# Nanobody mutations against an IclR family regulator

The target was an IclR family transcriptional regulator domain-containing protein from Actinomycetes, possibly a single domain of it: PQTLVTDVGVRLPAHLTATGRAILAHLSRPHVRALFPGPAAFPMRTDRGPAGPAQLRQLLRAETERGWAVEDGYVTAGFATVADAVFDHGGHPIAAVGVTLRHHCPDDAIECGQTWPQLAGRVKVTAAALTAALHGRRGGS

The starting binder was a nanobody (VHH): EVQLVESGGGLVQAGESLRLSCAASGSIISAESVGWYRQPPGKQREGVAAIVNGITIKYAESVKGRFAISKANAKNTVYLQMNSLRPEDTAVYYCKVQKGDDNYWGQGTQVTVSS

In silico complex, binder last:
Amino acid sequence: PQTLVTDVGVRLPAHLTATGRAILAHLSRPHVRALFPGPAAFPMRTDRGPAGPAQLRQLLRAETERGWAVEDGYVTAGFATVADAVFDHGGHPIAAVGVTLRHHCPDDAIECGQTWPQLAGRVKVTAAALTAALHGRRGGS
Amino acid sequence: EVQLVESGGGLVQAGESLRLSCAASGSIISAESVGWYRQPPGKQREGVAAIVNGITIKYAESVKGRFAISKANAKNTVYLQMNSLRPEDTAVYYCKVQKGDDNYWGQGTQVTVSS
Repeated sequence: PQTLVTDVGVRLPAHLTATGRAILAHLSRPHVRALFPGPAAFPMRTDRGPAGPAQLRQLLRAETERGWAVEDGYVTAGFATVADAVFDHGGHPIAAVGVTLRHHCPDDAIECGQTWPQLAGRVKVTAAALTAALHGRRGGS
Repeated sequence: EVQLVESGGGLVQAGESLRLSCAASGSIISAESVGWYRQPPGKQREGVAAIVNGITIKYAESVKGRFAISKANAKNTVYLQMNSLRPEDTAVYYCKVQKGDDNYWGQGTQVTVSS
């Protein structure tokens, strides 16, 4: 059977997942560089996703500006995830909340970009509630 | 409210190259897509190339291998390198940026390829 995001015990590469990048976007650049020092640290699962340090940096900058992370077919074709981070008292990202949905881009479409801002709004409310329950604060301030 | 201004169009001979630029008035780093469309004489506007969710690049079949899209986020600029141009590439080329629910279009730049 197809491994889905709900399958306990499946390890997913942090650079490919929305939940992983929601956390990475709030880590220092040297920390991210230490985790992903070169091309060998970028195993791919599909023909989509960041395959090297430059592409990862571009996604993290976009996700920091947008305020949530998105992956679309990076882990499993036909599935996308939006995610946002949860923070502890010290402002460190310690978890992420994500929602996975079916999304299929037609092979002949040159544009199929979505970031699902309404769904992300719900995810962000949940992430903020968890941060508050932990007496945490969003980092970077 | 992103304003887009294309430049780099002109008249060239078949087989030559052109580089189009699209300057955006605001940040494009988080845009859902940035891309190029073209409208050939007497035809409907058609997609040429796009960068989707920051890193996924798509091309129309007719331009694969000849055209290359890129962006420079620090300059808020999208580029289209067009190599091995053919008369059928003659069109008005438009830049498009999707940001949130909004789609922004430039006014277009003419590319004419003579045989």

The site included a target helix running through Gln55 to Arg66, a loop around Gly49 and another loop around Glu111. The nanobody's CDR1 lay against the helix, CDR2 reached both loops, and framework Tyr37 and CDR3 Lys96 met the target's Glu111. Numbering is sequential along each chain and follows no antibody scheme.

All structures and binding effects were computed, and none was tested by experiment. Each step mutated the working design, the best one so far, and was compared with it.

## CDR2 and the flanking contacts

Step 1 combined Ser30Thr in CDR1 with Ile55Arg in CDR2. Ser30 had touched the target's Ala62 and hydrogen-bonded to Glu65, while Ile55 had nestled against Gly49, Pro50, Gln55 and Leu59. Predicted affinity decreased sharply, and the pair was dropped. The variant could not be placed reliably on the target. A charged arginine may have suited the largely nonpolar patch poorly, but neither mutation was tried alone.

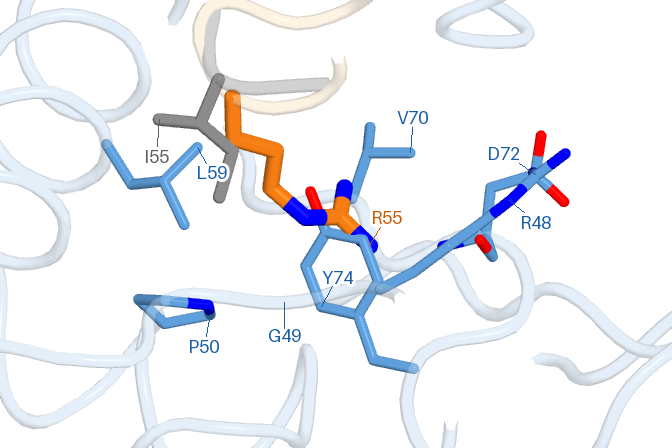
Ile55Arg is laid onto the earlier pose near target Gly49, Pro50 and Leu59, with the old side chain gray, the new one orange and target residues blue. Only one of the repeated predictions is pictured each time, with dashes for its possible hydrogen bonds; a bond that most other predictions lack is treated as absent in the text.

Step 2 made Val52Tyr in CDR2, where valine had only grazed the target loop from Ile110 to Gly113. Predicted affinity increased, and this became the working design. Tyrosine hydrogen-bonded to the backbone of target Ile110 and Cys112 and lay against Cys112 and Gln114. Its reach and polar tip probably engaged a loop that valine was too short to hold. The binder's Ser30 also traded its hydrogen bond with Glu65 for one from its backbone to Arg66.

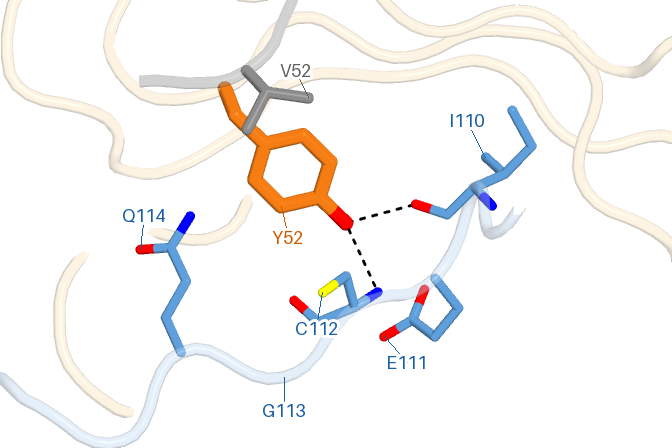
Val52Tyr is shown beside the target loop from Ile110 to Gln114.

Step 3 introduced Thr56Phe at a CDR2 position that had lightly brushed target Arg48 and Tyr74. A large decrease in predicted affinity followed, so threonine stayed. The ring packed against both residues and Gly49, but the binder's Tyr52 lost its hydrogen bonds to the loop backbone. Making room for the ring may have shifted CDR2 away from more valuable contacts.

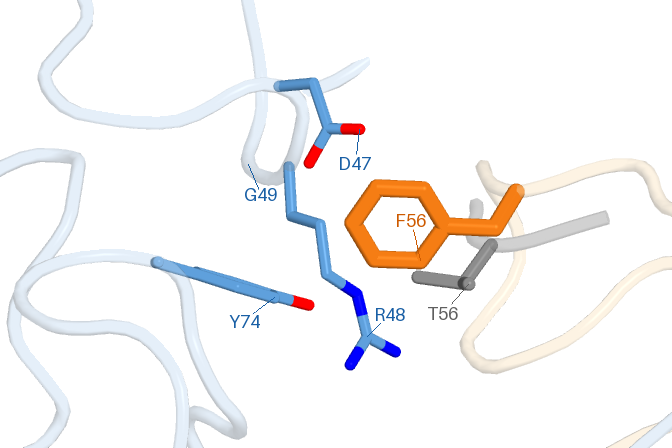
Thr56Phe is shown with target Arg48, Gly49 and Tyr74.

Step 4 paired Ser33Phe in CDR1 with Lys99Asn in CDR3. In the working design, Ser33 had scarcely reached target Gln114, and Lys99 had no consistent partner. Predicted affinity decreased greatly, and neither was kept. Phe33 rested on target Glu111 and Asn99 found no lasting contact, while Tyr52 lost its bond to Ile110 and its packing with Gln114. Crowding of the loop by the ring was plausible, though the mutations were not separated.

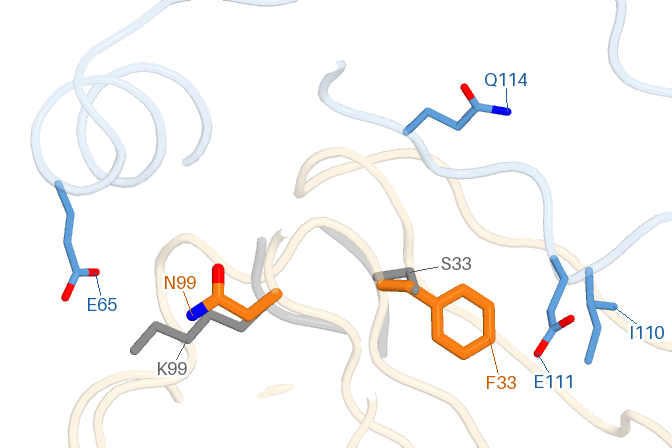
Ser33Phe and Lys99Asn appear with target Glu65, Glu111 and Gln114.

Step 5 joined Ile55Tyr to Lys96Thr. Ile55 had sat among target Gly49, Pro50, Gln55, Leu59 and Tyr74, and Lys96 had formed a salt bridge with Glu111. The pair decreased predicted affinity steeply and was discarded. No dependable bound arrangement emerged. Tyrosine may have been too bulky for the patch, the lost charge pair may have mattered, or both.

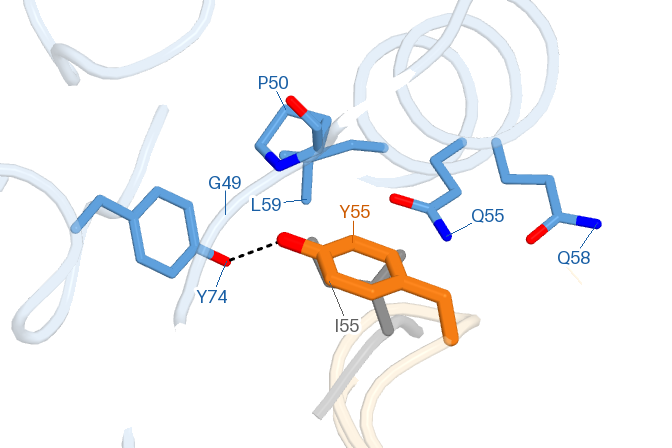
Ile55Tyr is shown among target Gly49, Pro50, Gln55, Leu59 and Tyr74.

## The helix face and the Glu111 loop

Step 6 made Ile29Thr in CDR1, where isoleucine had leaned on Arg61 and Ala62 of the target helix. Predicted affinity decreased, and isoleucine was retained. Threonine touched Arg61 and Glu65 but no longer Ala62. The smaller, more polar side chain probably covered the helix less well, a loss that new hydrogen bonds elsewhere in CDR1 did not offset.

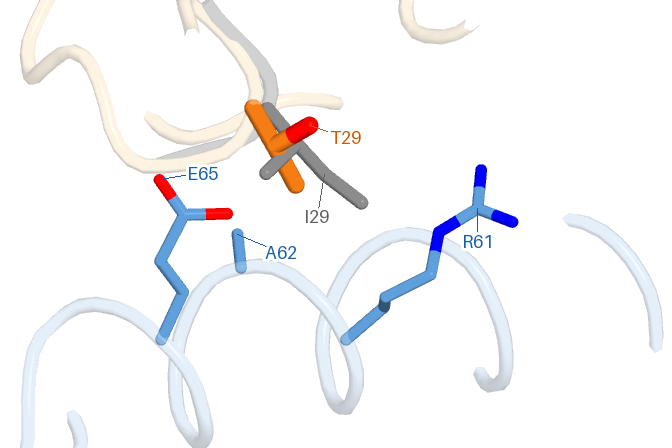
Ile29Thr is shown against target Arg61, Ala62 and Glu65.

Step 7 changed adjacent CDR2 residues with Tyr52Ile and Asn53Arg. Tyr52 had bonded to the backbone of target Ile110 and Cys112, and Asn53 to Tyr74 and the Val70 backbone. The result was a decrease in predicted affinity, leaving the working design as it was. Ile52 touched target Glu111 and Cys112, while Arg53 made a salt bridge with Asp72 and a hydrogen bond to the Gln114 backbone. These apparently did not repay the lost bonds, although neither mutation could be blamed individually.

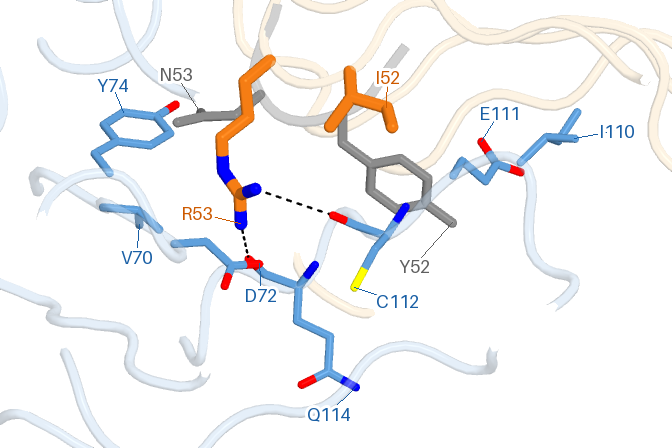
Tyr52Ile and Asn53Arg appear with target Val70, Asp72, Tyr74 and Cys112.

Step 8 tried Ser30Met. Serine had lain against target Glu65 and Arg66, its backbone hydrogen-bonded to the latter. Predicted affinity decreased by a wide margin, and the mutation was dropped. Methionine touched Ala62 instead, and the bonds from binder Ser27 to Glu65 and from Asn53 to Val70 disappeared. The long side chain may have been hard to accommodate without moving the binder.

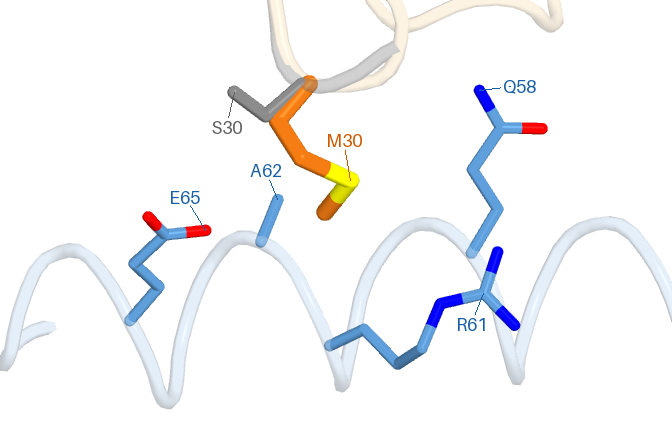
Ser30Met is shown near target Arg61, Ala62 and Glu65, with the old binder laid onto the new pose.

Step 9 made Tyr52Arg, replacing the ring that had bonded to the target's loop backbone and touched Cys112 and Gln114. Predicted affinity was essentially unchanged, so tyrosine stayed. Arginine bonded to the backbone of target Ala109 and Ile110 and packed against Glu111, suggesting that another long hydrogen-bond donor could serve here. Any benefit may have been cancelled by the nearby positive charge of target Arg48 and the loss of the binder's Asn53 bonds.

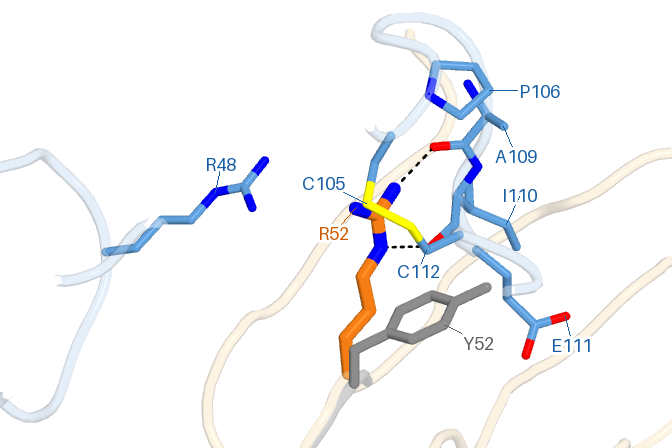
Tyr52Arg is shown with target Arg48, Ala109, Ile110 and Glu111.

## The strand surface and CDR1

Step 10 combined Asn53Leu and Gly54Glu in CDR2. Asn53 had hydrogen-bonded to target Val70 and Tyr74, and the Gly54 backbone to Gln58. Predicted affinity increased greatly, and both mutations entered the working design. Leu53 packed against Val70 on the target strand, and Glu54 against Ala62 on the helix. The binder's Tyr52 exchanged its loop backbone bonds for one to Asp72, and its Glu32 gained contact with Trp68. Nonpolar packing and a resettled CDR2 probably contributed, but the gain belonged to the pair.

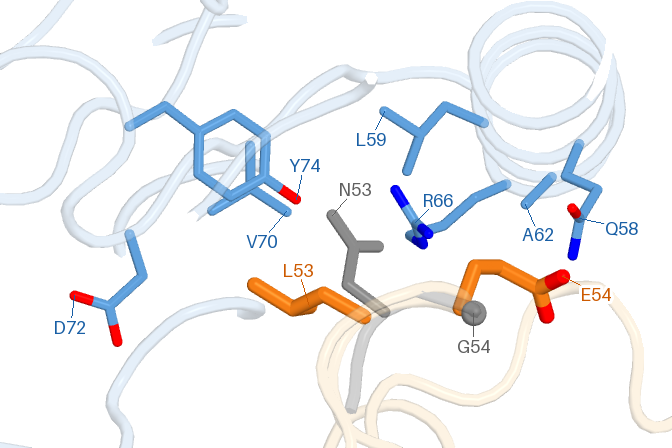
Asn53Leu and Gly54Glu appear with target Gln58, Ala62, Val70 and Tyr74.

Step 11 tested Ser30Ile, where serine had still contacted target Glu65 and Arg66. There was little change in predicted affinity, and serine remained. Isoleucine moved onto Ala62, and the binder's Ser27 and Ile29 lost helix contacts while Glu54 gained bonds to target Gln58. These changes may have balanced out. Methionine had also touched Ala62, in an earlier working design, so that contact did not explain their different outcomes.

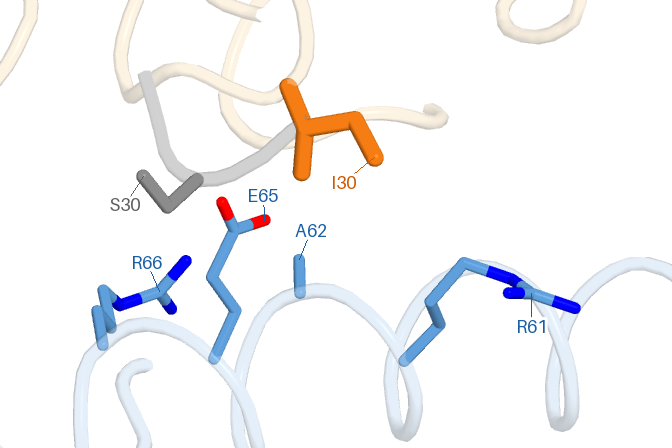
Ser30Ile is shown beside target Ala62, Glu65 and Arg66.

Step 12 made Ile28Leu at a CDR1 position with no persistent target contact. Predicted affinity held about level, and the mutation was not adopted. Leucine also lacked a steady partner, and only a contact between binder Ile29 and target Glu65 was lost. A conservative swap outside the contact surface presumably had little to alter.

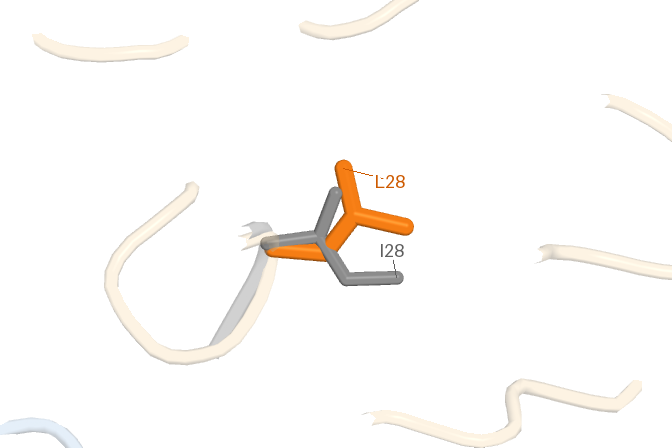
Ile28Leu is shown with no target residue close enough to draw.

Step 13 introduced Leu53Gln, where leucine had rested on target Val70. This decreased predicted affinity, so leucine was kept. Glutamine touched the same valine and nothing changed elsewhere, so the contacts alone gave no explanation. A likely reason was chemical: an amide gives up favorable interactions with water when it lies against a nonpolar side chain, whereas leucine benefits from burial.

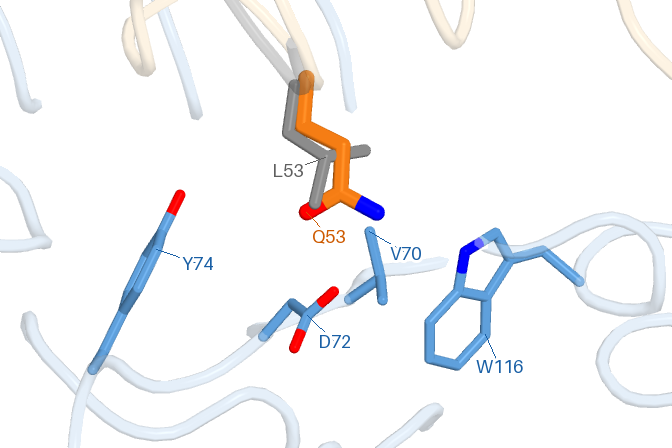
Leu53Gln is shown with target Val70, Asp72, Tyr74 and Trp116.

Step 14 used Ser30Ala to remove the hydroxyl from the residue beside target Glu65 and Arg66. Predicted affinity stayed much the same, and the working design kept serine. Alanine preserved the packing and the backbone bond to Arg66, although binder Ser27 lost its bond to Glu65. The hydroxyl at position 30 therefore seemed dispensable.

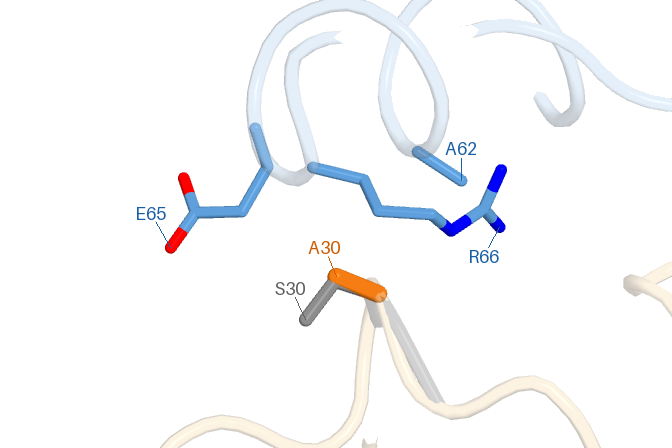
Ser30Ala is shown against target Ala62, Glu65 and Arg66.

## Around Trp68 and Trp116

Step 15 paired Glu32Ile in CDR1 with Asp101Gly in CDR3. Glu32 had lain against target Trp68 and Trp116, while Asp101 had touched Pro117 and hydrogen-bonded to Gln118. Predicted affinity increased, and both were carried forward. Ile32 contacted the tryptophans and Gly113, Gly101 only skimmed Pro117, and binder Tyr52 gained packing against Cys112 and Gly113. A hydrophobic residue probably suited the aromatic surface better than a carboxylate, but each mutation's share was unresolved.

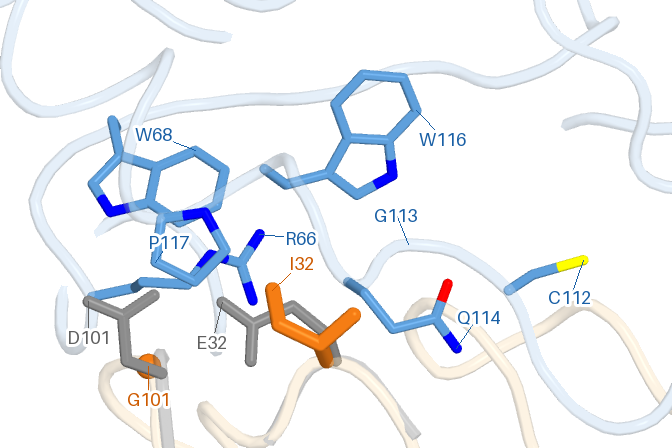
Glu32Ile and Asp101Gly appear with target Trp68, Gly113, Trp116 and Pro117.

## The whole interface

The best design overall came from step 15 and carried Glu32Ile, Val52Tyr, Asn53Leu, Gly54Glu and Asp101Gly. Its predicted affinity was far above that of the start, and its interface was modeled with confidence.

Final sequence: EVQLVESGGGLVQAGESLRLSCAASGSIISAISVGWYRQPPGKQREGVAAIYLEITIKYAESVKGRFAISKANAKNTVYLQMNSLRPEDTAVYYCKVQKGGDNYWGQGTQVTVSS

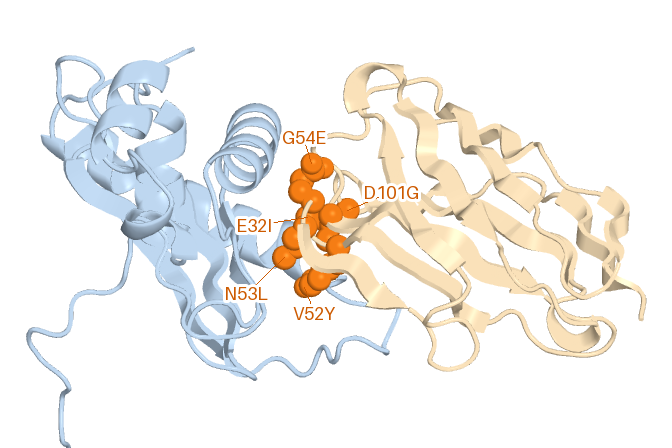
The final complex is shown with the target pale blue, the binder pale orange and side chains that differ from the start as orange spheres.

The predictions favored a binder with a long hydrogen-bonding side chain at position 52 and hydrophobic packing around it. Tyr52 ended up bonded to target Asp72 and Trp116, and arginine had matched it in an earlier working design. Single mutations supported nonpolar Leu53 against target Val70 and Ile29 against the helix. Evidence for Ile32 by the tryptophans, Glu54 by Ala62, Ile55 by Pro50 and Leu59, the Lys96 salt bridge to Glu111, and Gly101 came only from paired mutations.

The predictions disfavored the polar replacements Thr29 and Gln53, phenylalanine at 56 and methionine at 30, although position 30 tolerated alanine and isoleucine. Pairs that put phenylalanine at 33, or arginine or tyrosine at 55, also fared poorly. Added bulk tended to be unfavorable where it loosened existing CDR2 contacts, even when the new side chain found contacts of its own.